Study questions on a nanobody against a bacterial PTS EIIA type-2 domain

The target is a PTS EIIA type-2 domain-containing protein from bacteria, and the binder is a nanobody.

Target sequence: MKIDEILKKESVIPDLAGKNKPEVIKEMAQCLKKNNIIKNDQALFETLMEREKLGSTGIGENVAIPHGKSDEVTKIITVFARSLNGVDFESLDQKPVHFVCMVIAPAHSTGQHLKVLARISRLFKNQGLREGVLKSENSDAIYSILLEEDSKFI

Starting nanobody, numbered straight along the chain: QVQLQESGGGLVQAGGSLRLSCAASGRTSSVDKYGWFRQAPGTEREFVAAIYPSVDYTYYADSVKGRFTISIDKAKNTVYLQMNSLKPEDTAVYYCAAKDVNNLRNIFQYWGQGTQVTVSS

Here is the predicted structure of the unmutated complex.
């Protein structure tokens, strides 16, 4: 499943205001509500935070992939966010997070989101992509770089 | 600089309740998380509970889930720990802690002097 199938241009946040994990997750859930993708951003926030209790999704190298299920969506959707100054996401390597990709799967999903998580993780192992995203002027530039790099995978 | 002052400790029988208070002063606007920790004699300090005031999000150590509740009165900059169904193993000095918003590592920089809680059987 390619990034352009699951990420809308309007769901790219070029600079997060949040400074810590719950603030960022709340801000990104609110983005989905603002874009009329979901109605209950508070319930989504709570679901995502419950998943974080099992272990931080800050997987290292400045990347976090918060994820969960929602009965408000019929297909996998994502929100991508950059933090220029960094976020305390309680990351496993105890380093700040600059790249957050939230993944929301339908409530009845049987694991398709795991492929999306793996694809995002693979994309962000590329140091050139991470540097290019940080240097991007705006959300449109971020979106273009993500799609360009993703086009290199089947 | 943030200063933290705990109060409300004391002696209570098992099954009883206490409410601890932590008055925060100084540059409290720079605090993004408050926590409670405890230390019994001869042990390492252990995590009890934390709150992120900006989003009112709380989390707890497994040993206290369902019995303890952390909360904050933002107007008074006072953090509370409501301790119910107290057990003798809850006996410890309880410390309030605060984390600076600019510290991107999940560690607490400011600590109170502690308040003694003693739970008798």
């Amino acid at each position: 499943m390619k990034i352009d199938e699951i990420l809308k241009k309007e769901s790219v946040i070029p600079d997060l205001a949040g400074k810590n994990k719950p603030e960022v997750i709340k801000e990104m859930a609110q983005c989905l509500k603002k874009n009329n993708i979901i109605k209950n951003d508070q319930a989504l926030f709570e679901t995502l935070m419950e998943r974080e209790k099992l272990g931080s999704t800050g997987i290292g190298e400045n990347v976090a992939i918060p994820h969960g299920k929602s009965d408000e969506v019929t297909k996998i959707i994502t929100v991508f966010a950059r933090s220029l100054n960094g976020v305390d996401f309680e990351s496993l390597d105890q380093k700040p997070v600059h790249f957050v990709c939230m993944v929301i799967a339908p409530a009845h999903s049987t694991g398709q989101h795991l492929k999306v998580l793996a694809r995002i993780s693979r994309l962000f192992k590329n140091q050139g992509l991470r540097e290019g995203v940080l240097k991007s002027e705006n959300s449109d530039a971020i979106y273009s770089i993500l799609l360009e790099e993703d086009s290199k995978f089947i | 600089q943030v200063q933290l002052q705990e109060s409300g400790g004391g002696l209570v029988q098992a099954g009883g309740s206490l409410r601890l208070s932590c008055a925060a002063s100084g540059r409290t606007s720079s605090v993004d998380k408050y926590g409670w920790f405890r230390q019994a004699p001869g042990t390492e300090r252990e995590f009890v509970a934390a709150i992120y005031p900006s989003v009112d999000y709380t989390y707890y150590a497994d040993s206290v889930k369902g019995r303890f509740t952390i909360s904050i009165d933002k107007a008074k900059n006072t953090v509370y720990l409501q301790m119910n169904s107290l057990k003798p193993e809850d006996t410890a000095v309880y410390y309030c802690a605060a984390k600076d918003v600019n510290n991107l590592r999940n560690i607490f920089q400011y600590w109170g002097q502690g308040t003694q809680v003693t739970v008798s059987s």

Every structure and effect described here is computed rather than measured, and real binding may turn out differently.

Step 1. The starting nanobody is the first baseline. Two changes are made together: Ser54Val + Val101Trp, the first in CDR2 and the second in CDR3. What happens to predicted binding?

Prediction: the double change is expected to be a weaker binder, so the baseline stays as it is. In the baseline, Ser54 hydrogen-bonds to target Glu23, and Val101 rests against target Lys19. The variant's placement on the target is too uncertain for its new contacts to be read. Valine has no polar group to offer Glu23, which may be part of the loss, but the two changes cannot be separated here.

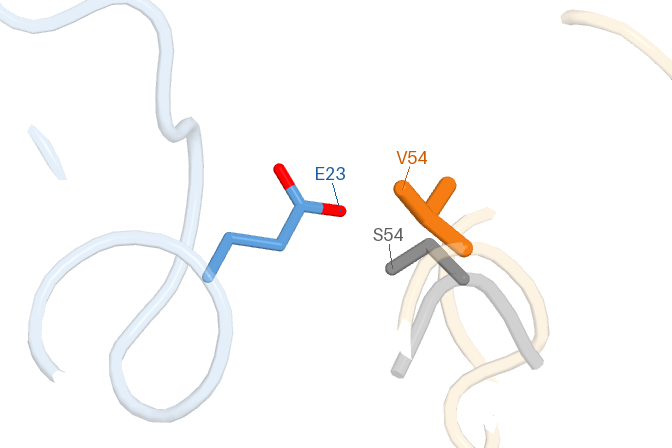
Close-up of Ser54Val with target Glu23; the old side chain is gray, the new one orange and the target residue blue. These views use one predicted model apiece and draw its polar contacts as dashes; the text counts only contacts that most of the models share.

Step 2. The baseline is still the starting nanobody. Val55, in CDR2, is lengthened by one carbon: Val55Ile. Does the slightly larger side chain help?

Prediction: Val55Ile is predicted to bind worse, and it is not kept. Val55 sits against target Pro22, Glu23 and Lys26, on a helical part of the surface. No reliable arrangement is predicted for the isoleucine version, so its contacts are unknown. Both side chains are greasy, so the likelier difference is size: the space around Val55 may have little room for more.

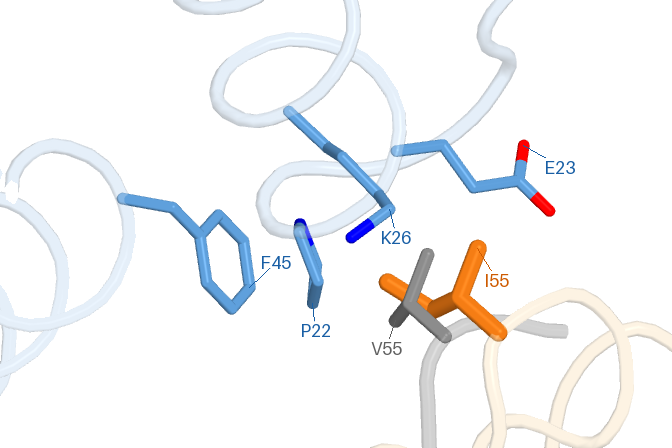
Close-up of Val55Ile with target Pro22, Glu23, Lys26 and Phe45.

Step 3. On the same baseline, Asp32 in CDR1 loses its negative charge but keeps nearly the same size: Asp32Asn. Is the charge needed?

Prediction: this change is expected to give a weaker binder, and Asp32 stays. Asp32 hydrogen-bonds to target Asn20, in a loop. The model does not settle on a dependable pose for the variant, so whether that bond survives cannot be seen. Because asparagine is also polar and similar in size, the loss of charge is the most likely source of the drop.

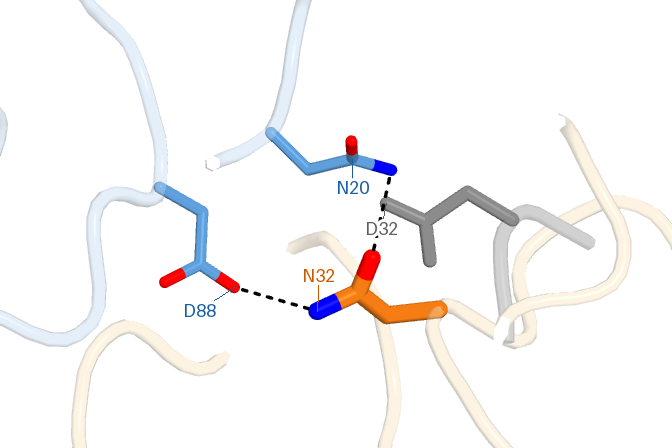
Close-up of Asp32Asn with target Asn20 and Asp88.

Step 4. Two changes go onto the unchanged baseline: Asp32Glu + Tyr52Arg. The first keeps the charge on a longer side chain in CDR1; the second replaces an aromatic ring in CDR2 with a positive charge. How does the pair fare?

Prediction: predicted affinity decreases, and neither change is carried forward. Asp32 holds its hydrogen bond to target Asn20, while Tyr52 lies against target Asn20 and Pro22 and hydrogen-bonds to target Glu90. The variant's own contacts are not predicted with any confidence. Arginine could in principle attract Glu90, but it lacks the ring that tyrosine lays against Pro22, which may matter more. The pair does not show which change does the harm.

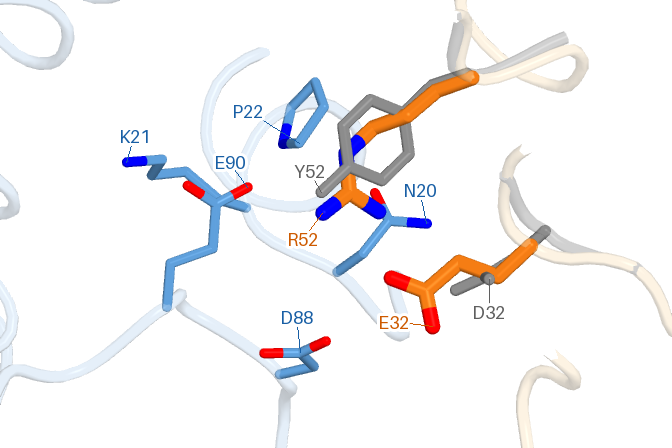
Close-up of Tyr52Arg and Asp32Glu, with the variant laid onto the earlier design's pose and target Asn20, Lys21, Pro22, Asp88 and Glu90 drawn.

Step 5. Attention moves to CDR3, still on the starting nanobody: Asn103Tyr + Leu104Arg. One change adds an aromatic ring, the other swaps a greasy side chain for a charged one. Is this a gain?

Prediction: the pair makes a poorer predicted binder, and the baseline stands. Asn103 has only a marginal contact with target Asp88, whereas Leu104 nestles against target Gly86 and Pro96. Where the new side chains settle is unclear from the prediction. A plausible reason is that arginine is a poor replacement for leucine's greasy contact, though the tyrosine may contribute too.

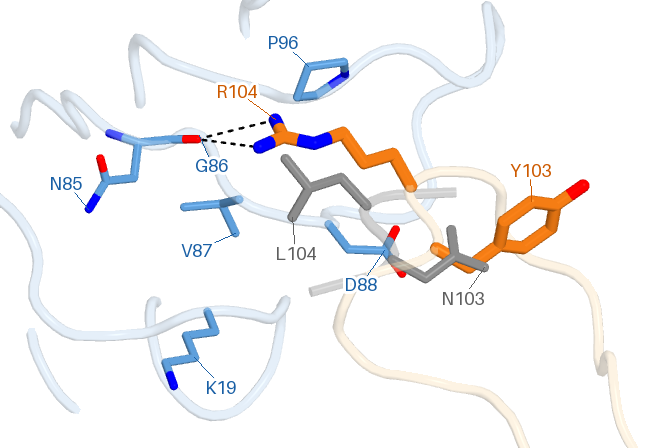
Close-up of Leu104Arg and Asn103Tyr with target Lys19, Asn85, Gly86, Val87, Asp88 and Pro96.

Step 6. One CDR3 residue is changed on the starting nanobody: Asn106His. What does an imidazole ring do in place of a small amide?

Prediction: Asn106His is predicted to strengthen binding, and it becomes part of the new baseline. Asn106 only rests against target Glu90. His106 still touches Glu90, and it also contacts target Asp88 and hydrogen-bonds to it. Leu104 now reaches Asp88 as well. Histidine can carry a positive charge, so it probably suits a spot flanked by two acidic target residues.

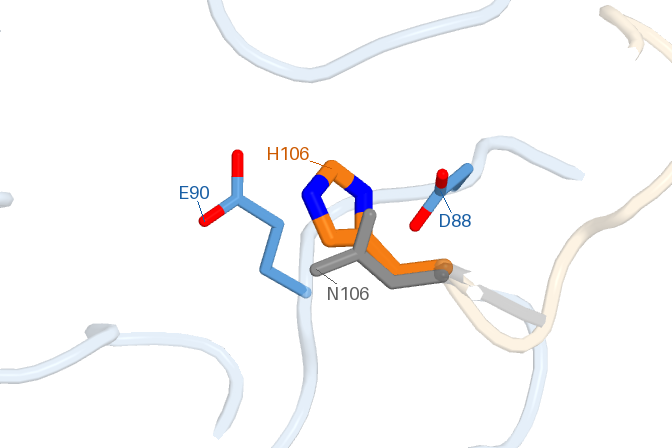
Close-up of Asn106His with target Asp88 and Glu90.

Step 7. The baseline now carries His106. In CDR2, a large aromatic residue is cut down to a small polar one: Tyr57Ser. Can the interface spare the ring?

Prediction: the serine version is expected to be a weaker binder, so Tyr57 remains. In the baseline, Tyr57 covers target Phe45 and Met49, both greasy helix residues. Ser57 touches target Pro22 instead, and nearby Tyr59 gains contact with target Lys53. That gain does not appear to make up for the loss, probably because serine is too small and polar to cover Phe45 and Met49.

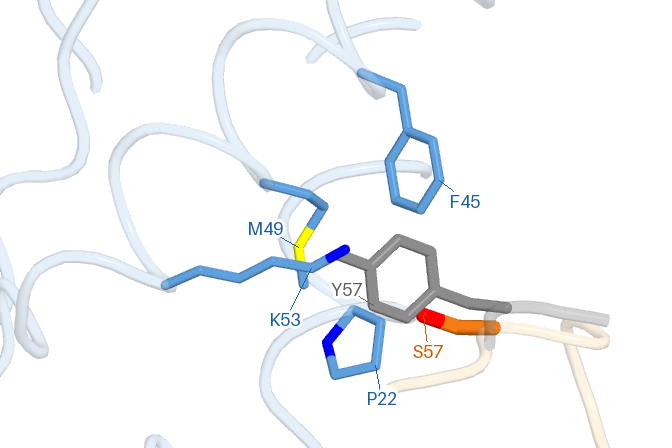
Close-up of Tyr57Ser with target Pro22, Phe45, Met49 and Lys53.

Step 8. Two CDR2 tyrosines are altered on the His106 baseline: Tyr52Lys + Tyr57Phe. The first loses its ring and gains a charge; the second loses only its hydroxyl. What is the joint effect?

Prediction: together they are predicted to bind much worse, and both tyrosines are retained. Tyr52 contacts target Asn20 and Pro22 and hydrogen-bonds to target Glu90; Tyr57 covers target Phe45 and Met49. The altered complex is not predicted clearly enough to say what replaces these contacts. Losing the ring at position 52 is the more drastic chemical change and may weigh more, but the pair leaves that unproven.

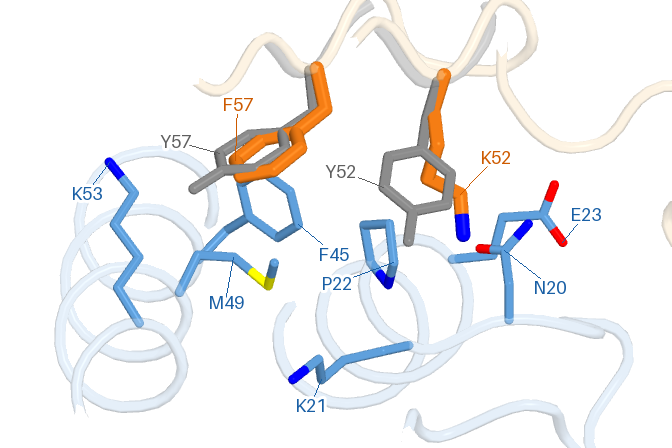
Close-up of Tyr57Phe and Tyr52Lys, with the variant laid onto the earlier design's pose and target Asn20, Lys21, Pro22, Glu23, Phe45, Met49 and Lys53 drawn.

Step 9. Again on the His106 baseline, two greasy residues in different loops are replaced: Val55Arg in CDR2 + Leu104Phe in CDR3. Does the target accept them?

Prediction: a large fall in predicted affinity follows, and the baseline is unchanged. Val55 contacts target Pro22, Glu23 and Lys26, while Leu104 contacts target Val87, Asp88 and Pro96. No trustworthy pose comes out for the variant. Both new side chains are bulkier than the old ones, so crowding is a reasonable suspicion, with no way to divide the blame.

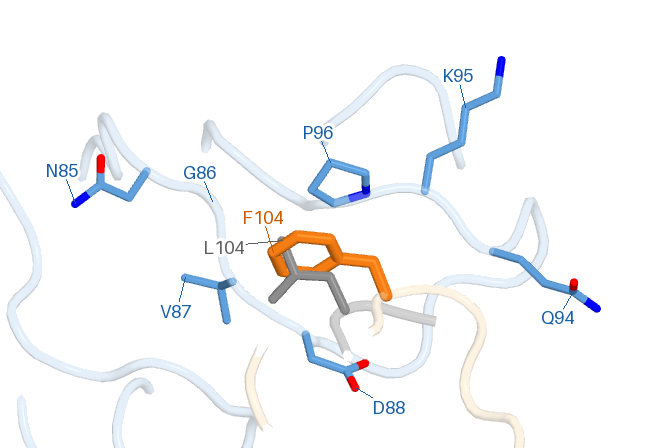
Close-up of Leu104Phe with target Asn85, Gly86, Val87, Asp88, Gln94, Lys95 and Pro96.

Step 10. Two CDR3 changes are made to the His106 baseline: Asn103Leu + His106Asn. The second restores the residue of the starting nanobody. Where does this leave the design?

Prediction: the result is a poorer predicted binder than the baseline, which keeps both Asn103 and His106. Leu103 has the same faint contact with target Asp88 that Asn103 had. Asn106 keeps its contact with target Glu90 but loses the hydrogen bond to Asp88, and Leu104 lets go of Asp88 too. Elsewhere, binder Lys33 forms a salt bridge with Glu90 and Asp32 rests on target Asn20. The outcome agrees with step 6, where histidine alone at 106 is favored, although Leu103 may also play a part.

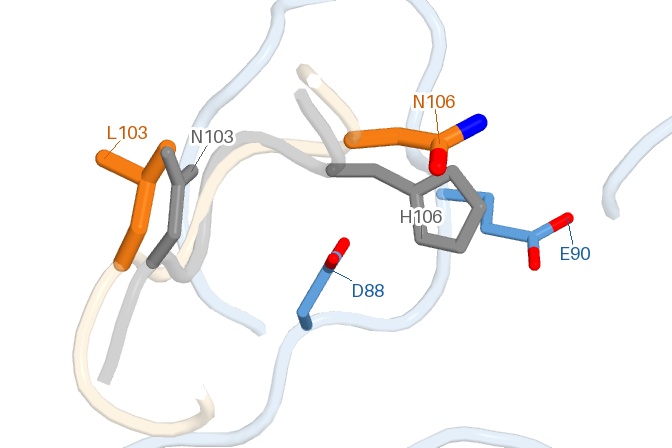
Close-up of His106Asn and Asn103Leu with target Asp88 and Glu90.

Step 11. CDR1 is revisited on the His106 baseline: Asp32Tyr. Can a large aromatic side chain stand in for a small acidic one?

Prediction: this is expected to be a much weaker binder, and Asp32 is kept. Asp32 hydrogen-bonds to target Asn20, although it also lies near target Asp88, which has the same charge. Removing that charge clash might look helpful, yet neither tyrosine here nor asparagine in step 3 improves the prediction. The tyrosine complex has no clear pose; its extra bulk, on top of the lost charge, may explain the larger drop.

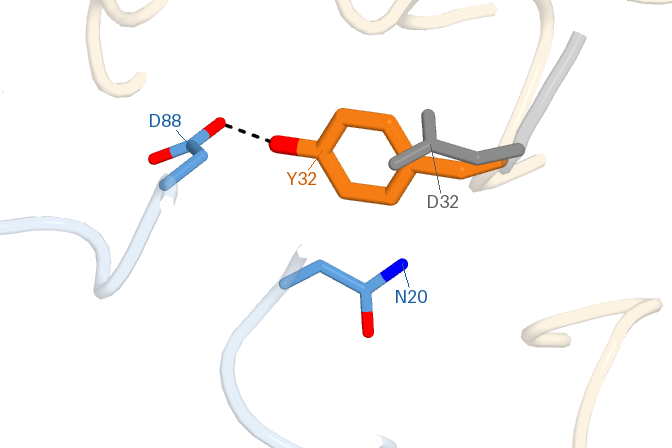
Close-up of Asp32Tyr with target Asn20 and Asp88.

Step 12. One aromatic residue replaces another in CDR2, on the same baseline: Tyr52Trp. Is any large ring good enough?

Prediction: tryptophan is predicted to weaken binding by a wide margin, and Tyr52 stays. Tyr52 combines contact with target Asn20 and Pro22 with a hydrogen bond to target Glu90. How tryptophan sits cannot be told from the uncertain model. It is larger and lacks tyrosine's hydroxyl, so a ring alone is probably not sufficient here.

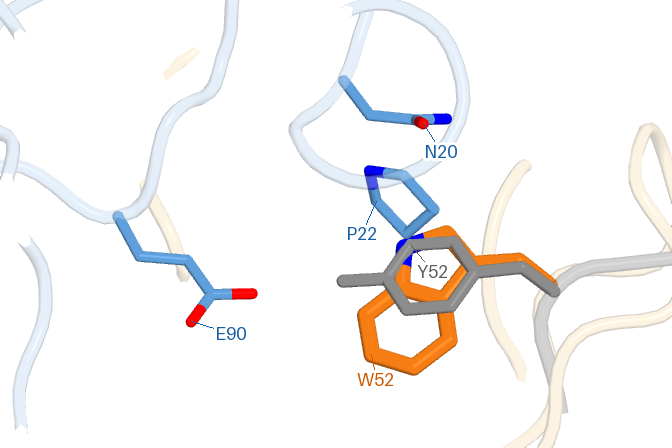
Close-up of Tyr52Trp with target Asn20, Pro22 and Glu90.

Step 13. Tyr59, near the end of CDR2, loses only its hydroxyl: Tyr59Phe. The baseline is still the His106 design. How much can one small group matter?

Prediction: a great deal, it seems, since the phenylalanine version is predicted to bind far worse and is not adopted. Tyr59 has no steady contact with the target in the baseline, and the variant's pose is unreliable. The contacts therefore do not explain the size of the effect.

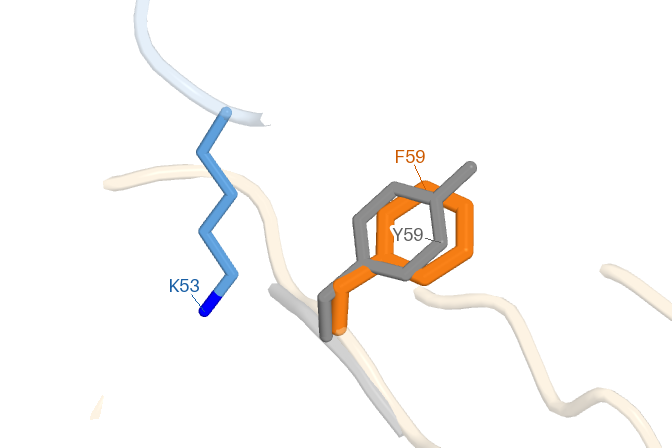
Close-up of Tyr59Phe with target Lys53.

Step 14. Two CDR3 positions become more polar on the His106 baseline: Val101Ser + Asn103Asp. What does the pair do?

Prediction: the pair is a better predicted binder, and both changes join the baseline. Val101 rests on target Lys19, and Ser101 has only a trace of that contact. Position 103 stays at the fringe of target Asp88 before and after. With one contact reduced and none gained, the listed contacts do not account for the improvement, and it cannot be assigned to either change.

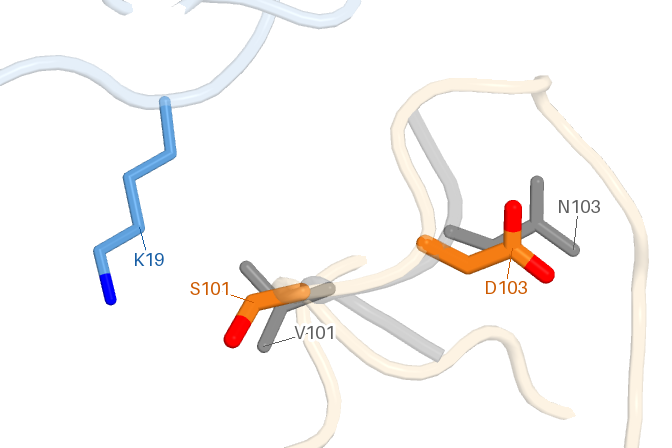
Close-up of Val101Ser and Asn103Asp with target Lys19.

Step 15. The baseline now has Ser101, Asp103 and His106. Val55Ile is made on this new background. Does the altered CDR3 change the answer at position 55?

Prediction: it does not, for Val55Ile is again expected to be a weaker binder, and valine remains. This time the contacts can be read. Val55 touches target Pro22, Glu23 and Lys26; Ile55 keeps Pro22 and Lys26, loses Glu23 and reaches target Phe45. A new greasy contact does not rescue the design, which again hints that the extra size is poorly accommodated.

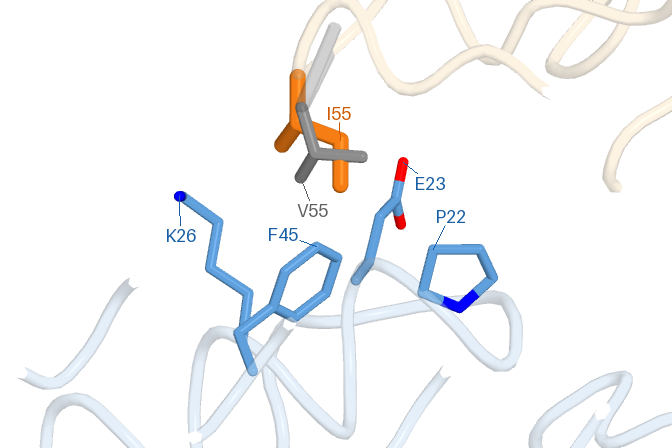
Close-up of Val55Ile with target Pro22, Glu23, Lys26 and Phe45.

Step 16. On the same baseline, position 59 in CDR2 goes from aromatic to acidic: Tyr59Glu. What does a negative charge do here?

Prediction: predicted affinity increases by a large amount, and Glu59 enters the baseline. Tyr59 makes no steady contact with the target. Glu59 makes no favorable one either, and it lies near target Glu90, which has the same charge. That proximity should be mildly unfavorable, so the contacts leave the gain unexplained.

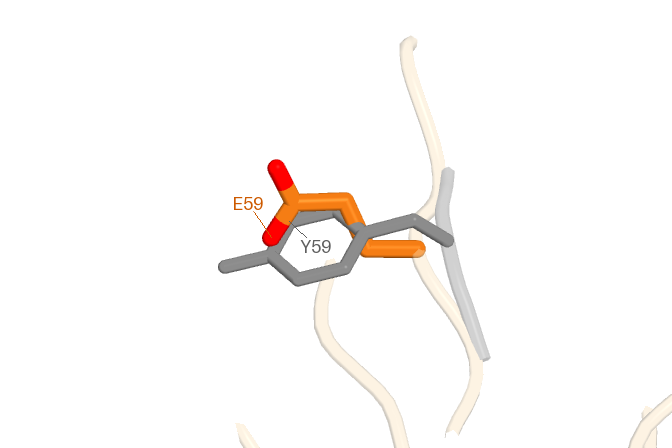
Close-up of Tyr59Glu, where no target residue is close enough to be drawn.

Step 17. The baseline now includes Glu59. Leu104 in CDR3 is changed by itself: Leu104Arg. How does the charged side chain do without a partner change?

Prediction: the arginine version is predicted to bind worse, and Leu104 is kept. Leu104 contacts target Gly86, Val87 and Pro96. Arg104 keeps Pro96 and gains a hydrogen bond to the backbone of target Asn85, but loses Gly86 and Val87. The new bond probably does not repay the lost greasy contact.

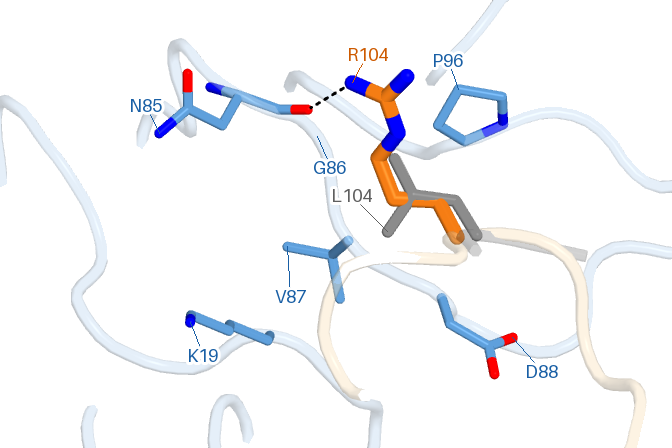
Close-up of Leu104Arg with target Lys19, Asn85, Gly86, Val87, Asp88 and Pro96.

The best design overall is the baseline left after step 17. It differs from the starting nanobody by Tyr59Glu + Val101Ser + Asn103Asp + Asn106His, and it is predicted to bind far better than that start.

Final nanobody: QVQLQESGGGLVQAGGSLRLSCAASGRTSSVDKYGWFRQAPGTEREFVAAIYPSVDYTEYADSVKGRFTISIDKAKNTVYLQMNSLKPEDTAVYYCAAKDSNDLRHIFQYWGQGTQVTVSS

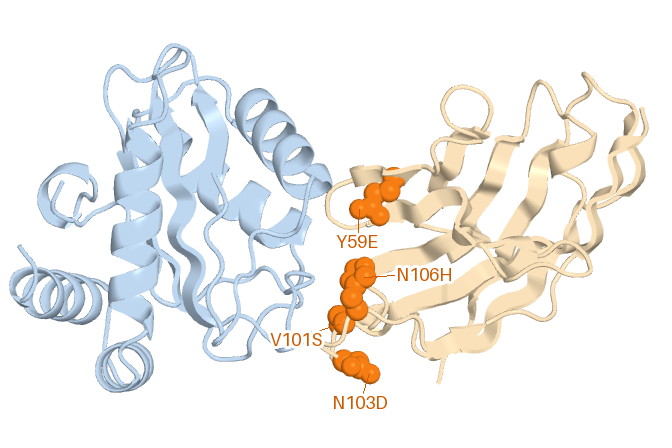
The whole final complex, with the target pale blue, the binder pale orange and the side chains that differ from the start shown as orange spheres.

What does this target want from a binder? In CDR1, the predictions favor a small acidic side chain at position 32, beside target Asn20; asparagine and tyrosine each do worse there alone, and glutamate was tried only alongside another change. In CDR2, they favor tyrosine at 52, which pairs a ring against Pro22 with a hydrogen bond to Glu90. Tryptophan is not an adequate substitute, and the arginine and lysine versions fell in combinations. Position 57 calls for a large aromatic to cover Phe45 and Met49, and serine is too little. Position 55 favors compact, greasy valine, since even isoleucine loses on two backgrounds. Ser54 bonds to Glu23 and looks worth keeping, though it was never tested alone.

In CDR3, leucine at 104 suits the greasy patch around Gly86, Val87 and Pro96, and arginine is best avoided. Histidine at 106 suits acidic Asp88 and Glu90. Lys99, which forms a salt bridge with Asp88 in the final design, was never varied, so its importance is only inferred. Serine at 101 and aspartate at 103 are favored as a pair. At position 59 the predictions strongly favor glutamate and disfavor phenylalanine, but the contacts do not say why, so that preference is safer to treat as particular to this design than as a general rule.